# Fitting a two-helix minibinder to FliT

An arginine juts from a helix of FliT, a protein from Marinobacterium, toward a leucine and a cluster of glutamates on our starting binder. That mix of charge and hydrophobic packing recurs along the site, which the 85-residue minibinder covers with two helices.

The target sequence: MKPIQECALRLLQSTLALVDAAKAGELSSIDSIQQQRQHLIAELDLLSHQPDDEETLLQIRRIIEQSRELENQASSLLQQQRDEANRTLSKLKVSKKARKAYGEF

The starting binder: SEESEEEIKEKIIEALDRIIEALEKAEEALEEIEELLEELEELEEEGEEEAEEIMQEIPKKFKELKKFMRAYNEALRILIKILRQ

Co-folded model of the target and the binder:
Amino acid sequence: MKPIQECALRLLQSTLALVDAAKAGELSSIDSIQQQRQHLIAELDLLSHQPDDEETLLQIRRIIEQSRELENQASSLLQQQRDEANRTLSKLKVSKKARKAYGEF
Amino acid sequence: SEESEEEIKEKIIEALDRIIEALEKAEEALEEIEELLEELEELEEEGEEEAEEIMQEIPKKFKELKKFMRAYNEALRILIKILRQ
Repeated sequence: MKPIQECALRLLQSTLALVDAAKAGELSSIDSIQQQRQHLIAELDLLSHQPDDEETLLQIRRIIEQSRELENQASSLLQQQRDEANRTLSKLKVSKKARKAYGEF
Repeated sequence: SEESEEEIKEKIIEALDRIIEALEKAEEALEEIEELLEELEELEEEGEEEAEEIMQEIPKKFKELKKFMRAYNEALRILIKILRQ
């Protein structure tokens, strides 16, 4: 297995771990995993300057496709949390306005 | 010194927006890499000049991915700091 393919697989595995940690709400794990992913992507950037054969590039494409699907899952989970935070904030502002309106009677 | 519940919630939303934007940009970079690799896979032996041009573009997309991952991690650390206070 070529170094760039091994690095891409490690990125995929860490991205799966990120999705799992996000579902579990484990913020310390998320931070650690993201630091690892940042390191792996810097390694991929460096390795991508070297020529690779077609079979290696095909395998990397398949790994990238799987990583994109996991990134979309992570983004969807975070959008869901942002939308919930926005709903909570909106309810808080409505309650504040109601108290002010009644208190001014 | 003391922040209201509304101010804390607004900061959380801002950090989440930054994280989501960075993830979306990272996914776009991955999509571009996948497309370049697919183009490379479809070329035959006679496409050597086209293949070399595509191969020169792939590192540029990994460099973009690296940039967006740094932006993600910066926003994530802000969020973690907010949630721990």

All structures and binding changes here are computational predictions, not measurements. Each trial edits the binder and is compared with the best design so far.

## 1. What do K9Q, I58T and F62Y do together?

Binder K9 rests on target T88 and L89. I58 grazes target S48, and F62 covers target L44, D45 and S48.

Result: Predicted binding is greatly reduced. Q9 adds a hydrogen bond to the target's A85 backbone, but Y62 leaves D45, T58 has no steady contact, and binder L65 slips off target I41. No single edit can be blamed.

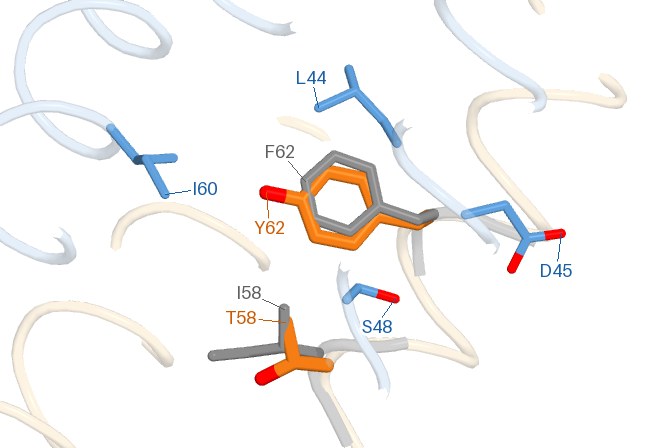
F62Y and I58T near target L44, D45, S48 and I60, with old side chains gray, new ones orange and target residues blue. These views use one predicted model apiece and draw its polar contacts as dashes; a bond that most other predictions lack is treated as absent in the text.

## 2. How does a charge fare at position 30?

L30D replaces a leucine lying against target I64 and R68.

Result: The variant is predicted to bind far worse, with no reliable pose. Despite the nearby arginine, aspartate is probably too short and polar to cover I64.

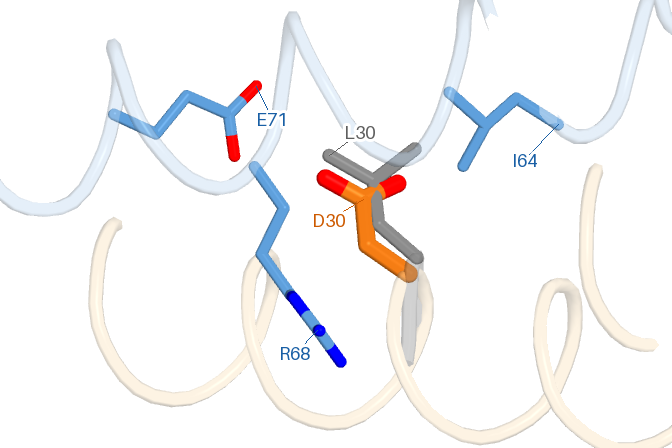
L30D with target I64, R68 and E71.

## 3. What follows from L16Y and E27A?

Binder L16 touches target R82, while E27 forms a salt bridge with target R68.

Result: Predicted binding is improved, and both edits carry forward. Y16 spans target Q81 and R82, while A27 only brushes R68, E71 and N72. The broad ring may suit those long side chains, though the edits are not tested separately.

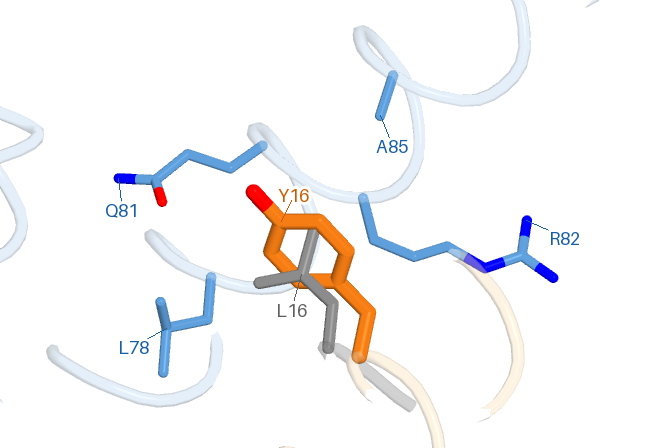
L16Y with target L78, Q81, R82 and A85.

## 4. What happens with E6R, I8M and E41N?

Binder E6 pairs with target K93, and I8 has no steady contact. E41 touches target L58 and pairs with R61.

Result: Predicted binding is essentially unchanged, so the edits are dropped. N41 keeps only L58, and neither R6 nor M8 engages the target. Both salt bridges seem dispensable.

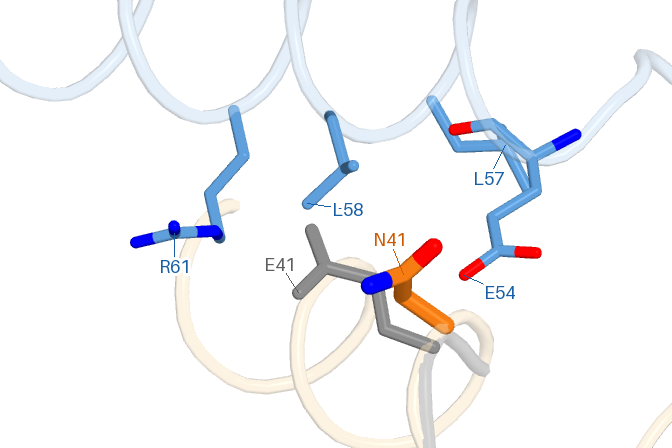
E41N with target E54, L57, L58 and R61.

## 5. How do Y16F, F62H and I80F compare?

Binder Y16 lies on target Q81 and R82, F62 on target L44, D45 and S48, and I80 on target L27 and D31.

Result: Predicted binding falls sharply, and the placement is uncertain. A polar histidine may cover L44 poorly, but there are no dependable contacts to explain the loss.

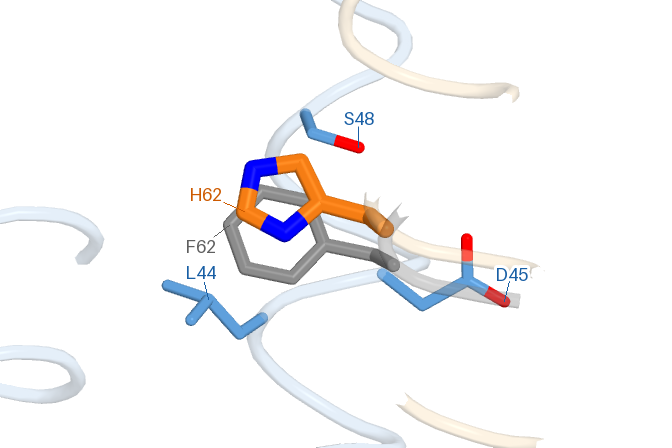
F62H with target L44, D45 and S48.

## 6. What comes of E5L, A27F and R84Q?

Binder E5 touches target L92, A27 skims target R68, E71 and N72, and R84 has no stable partner.

Result: This design is predicted to bind worse. L5 keeps L92 and Q84 stays free. F27 settles on target R68 and N72, while binder E34 loses its packing on target I64 and R68, so the ring may be crowding its neighbors.

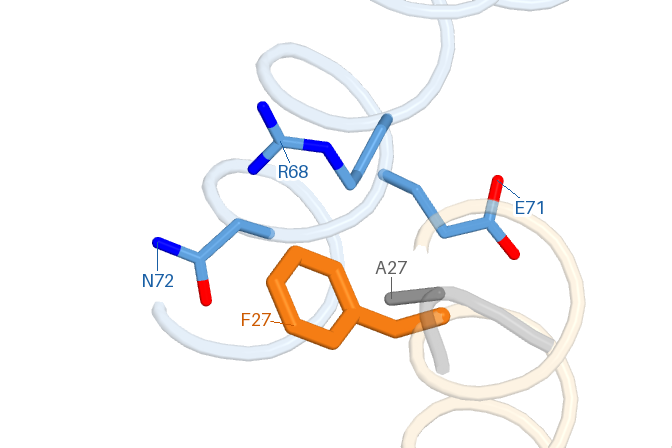
A27F with target R68, E71 and N72.

## 7. What is the effect of I13Y, L23K and L65W?

Binder I13 meets target R82, A85 and N86. L23 sits on target A74 and S75, and L65 on target I41.

Result: Predicted binding is much reduced, and no trustworthy pose emerges. Extra bulk or a buried lysine could disrupt the fit, but the cause is unresolved.

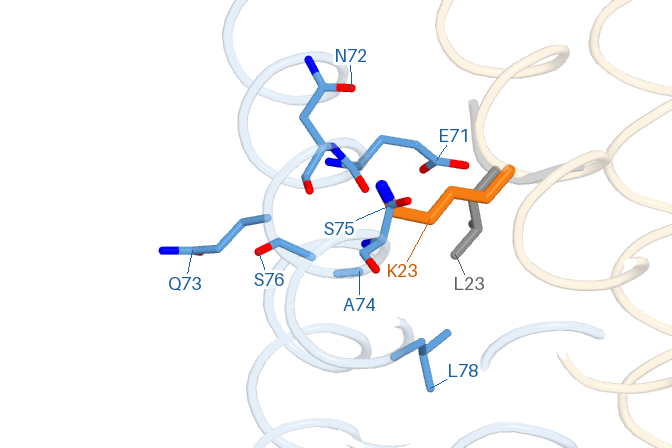
L23K, laid onto the earlier design's pose, with target residues including A74, S75 and L78.

## 8. What about E41L, F62L and Q85K?

Binder E41 contacts target L58 and R61, F62 covers target L44, D45 and S48, and Q85 has no lasting contact.

Result: Predicted binding holds about level, and the edits are set aside. L41 meets target E54, L57 and L58, L62 retains L44 and D45, and K85 stays free. Position 62 apparently does not require a ring.

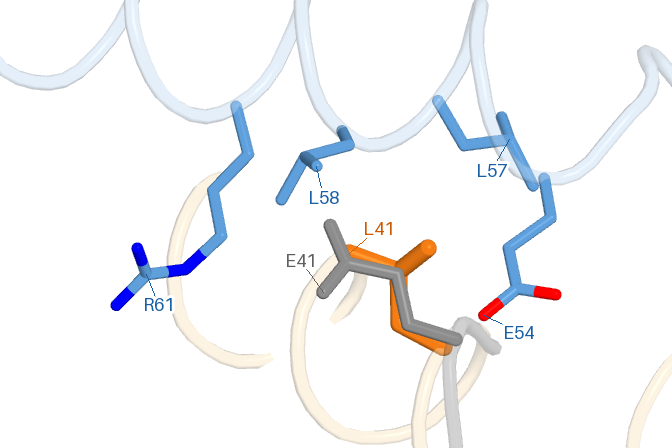
E41L with target E54, L57, L58 and R61.

## 9. How do K9P and E34R behave?

Binder K9 touches target L89 and hydrogen-bonds to S90. E34 lies along target I64 and E65 and pairs with R68.

Result: There is little change in predicted binding, and neither edit stays. P9 keeps L89. R34 touches E65 but faces like charges on target R61 and R68. Binder E31 picks up a salt bridge to R68, perhaps compensating.

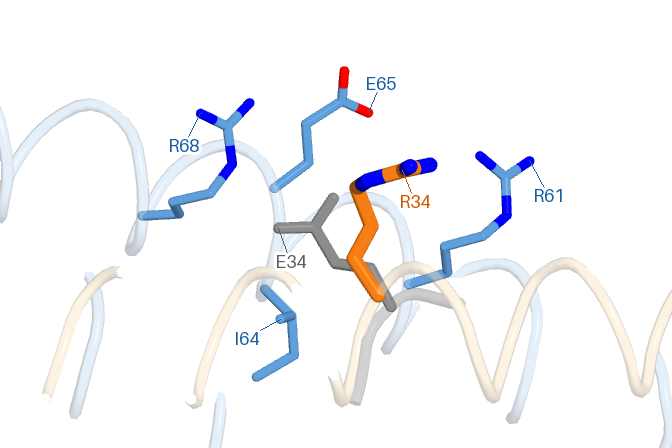
E34R with target R61, I64, E65 and R68.

## 10. What do K9I and L37Q bring?

Binder K9 contacts target L89 and S90, while L37 nestles against target L57, I60 and R61.

Result: The pair is predicted to bind far worse. I9 reaches target A85, T88 and L89, but Q37 only grazes the leucine's former partners. Lost hydrophobic packing there is a plausible, unisolated cause.

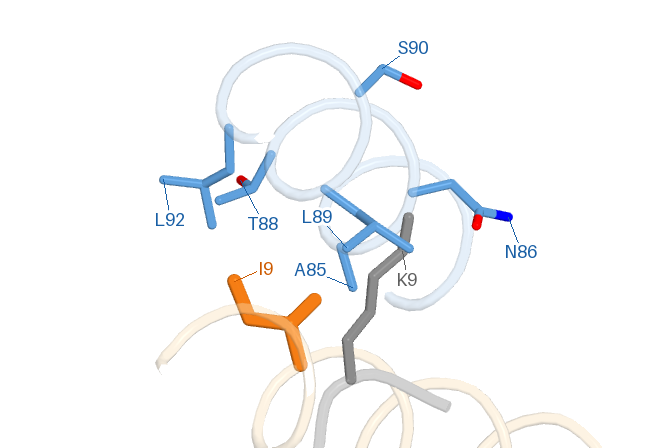
K9I with target A85, N86, T88, L89, S90 and L92.

## 11. How do M55H, M69N and Y72S fare?

Binder M55 brushes target S48, Q50 and P51. M69 rests on target I41, and Y72 on target I30 and Q34.

Result: Predicted binding improves, and all three edits are kept. H55 sits on P51. N69 retains I41 and hydrogen-bonds to target R37 and the Q34 backbone, while S72 bonds to Q34. Small polar groups may suit this glutamine-rich stretch, though the credit cannot be divided.

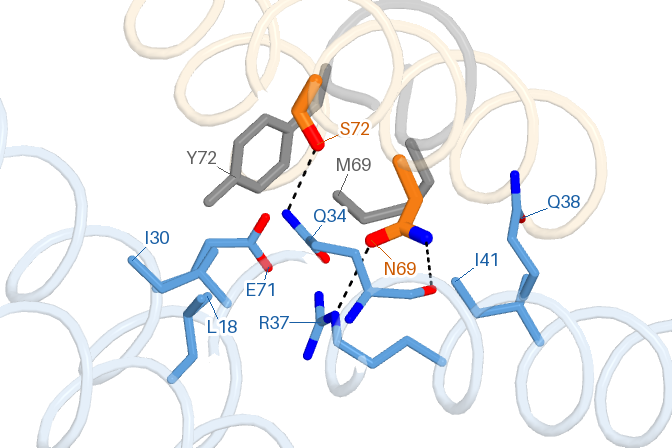
M69N and Y72S with target residues including I30, Q34, R37, Q38 and I41.

## 12. What happens when I13Y joins L37D?

Binder I13 touches target R82, A85 and N86, and L37 touches target I60 and R61.

Result: Predicted binding is reduced. Y13 loses A85. D37 touches target L57 and bonds to the R61 backbone, but leaves I60. As in trial 10, a polar replacement may serve this hydrophobic patch poorly, although the tyrosine could also contribute.

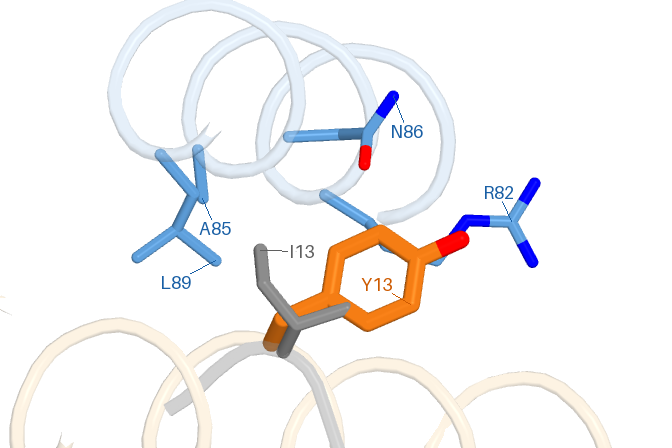
I13Y with target R82, A85, N86 and L89.

## 13. What does N73I do alone?

Binder N73 now lies against target Q34, without its original hydrogen bonds.

Result: The design is predicted to bind better, and the edit carries forward. I73 covers target Q34 and Q35, and binder N69 gains another hydrogen bond to Q34. Isoleucine probably fits the glutamines' carbon stems better than an unpaired amide does.

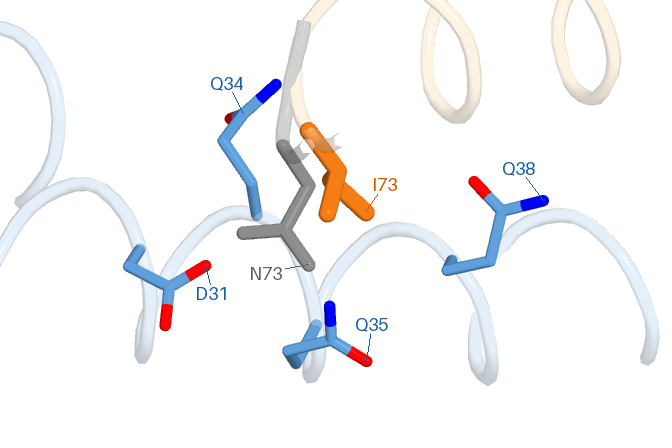
N73I with target D31, Q34, Q35 and Q38.

## 14. Does length matter at position 17?

D17E extends the binder aspartate that pairs with target R82.

Result: Predicted binding barely moves, so D17 remains. E17 lies against R82 without the salt bridge, and that packing may offset the loss.

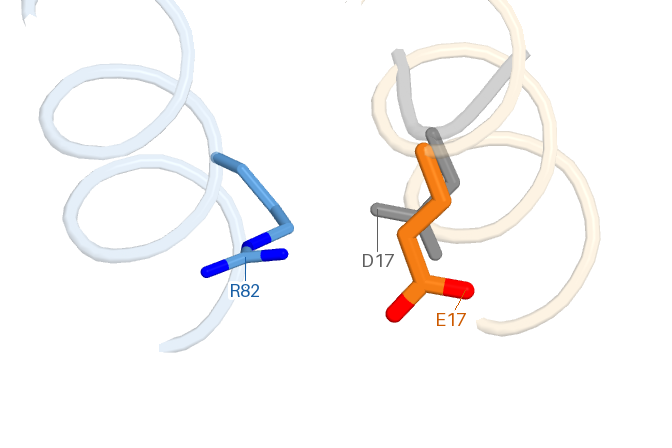
D17E with target R82.

## 15. What follows from E5H, E41Y and F62Y?

Binder E5 pairs with target K96, E41 contacts target L58 and R61, and F62 covers target L44, D45 and S48.

Result: Predicted binding is about the same, and the edits are dropped. H5 makes only glancing contacts, Y41 meets target E54 and L58, and Y62 keeps the phenylalanine's partners. This suggests F62Y alone does not explain trial 1.

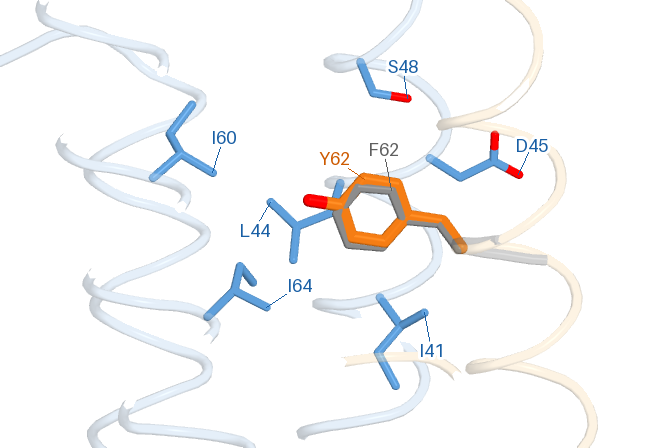
F62Y with target residues including L44, D45 and S48.

## 16. How does L76F compare?

Binder L76 sits against target L27, I30 and D31.

Result: Predicted binding is effectively unchanged, so leucine stays. F76 keeps I30 and reaches target L18, Q34 and L78, but leaves L27 and D31. It seems to trade one patch for another.

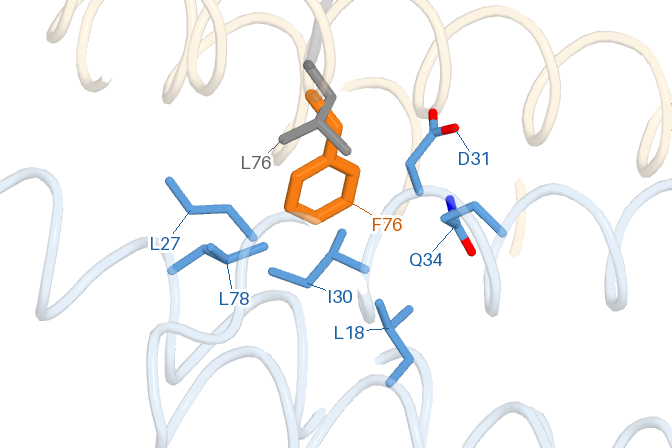
L76F with target L18, L27, I30, D31, Q34 and L78.

## 17. What comes of K9W, I20H and I80W?

Binder K9 hydrogen-bonds to target N86 and S90 and touches L89. I20 lies on target L78, Q79 and R82, and I80 on target L27.

Result: Predicted binding declines. W9 spreads over target A85, T88, L89 and L92, and W80 adds target S28. H20 bonds to target S75 and Q79 but leaves L78 and R82. That lost packing may matter, though any of the edits could be responsible.

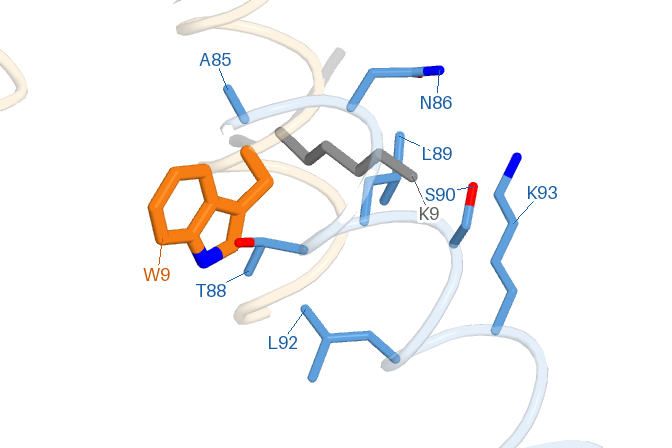
K9W with target residues including A85, T88, L89 and L92.

## What FliT wants from a binder

The best design overall comes from trial 13 and carries L16Y, E27A, M55H, M69N, Y72S and N73I. It has a confidently modelled interface and is predicted to bind far better than the start.

The final binder: SEESEEEIKEKIIEAYDRIIEALEKAAEALEEIEELLEELEELEEEGEEEAEEIHQEIPKKFKELKKFNRASIEALRILIKILRQ

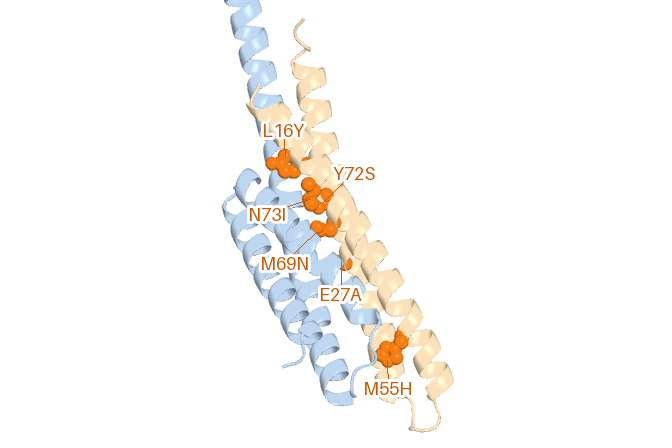
The final complex, with the target pale blue, the binder pale orange and side chains that differ from the start as orange spheres.

On the binder's first helix, the predictions favor hydrophobic side chains at position 30, against target I64, and probably at 37, against target I60. They also favor tyrosine at 16, over target Q81 and R82, together with alanine at 27.

On the second helix, they favor small polar residues at 69 and 72, bonding around target Q34 and introduced alongside histidine at 55. Isoleucine at 73 is the one gain traced to a single edit. Position 62 accepts phenylalanine, leucine or tyrosine over target L44, and 76 accepts leucine or phenylalanine.

Salt bridges from binder positions 5, 6, 17, 34 and 41 look individually replaceable. The clearest thing to avoid is aspartate at 30. Polar or charged replacements at 20, 23 and 37, histidine at 62, and large rings at 13, 27, 65 and 80 also merit caution, though each is seen only alongside other edits.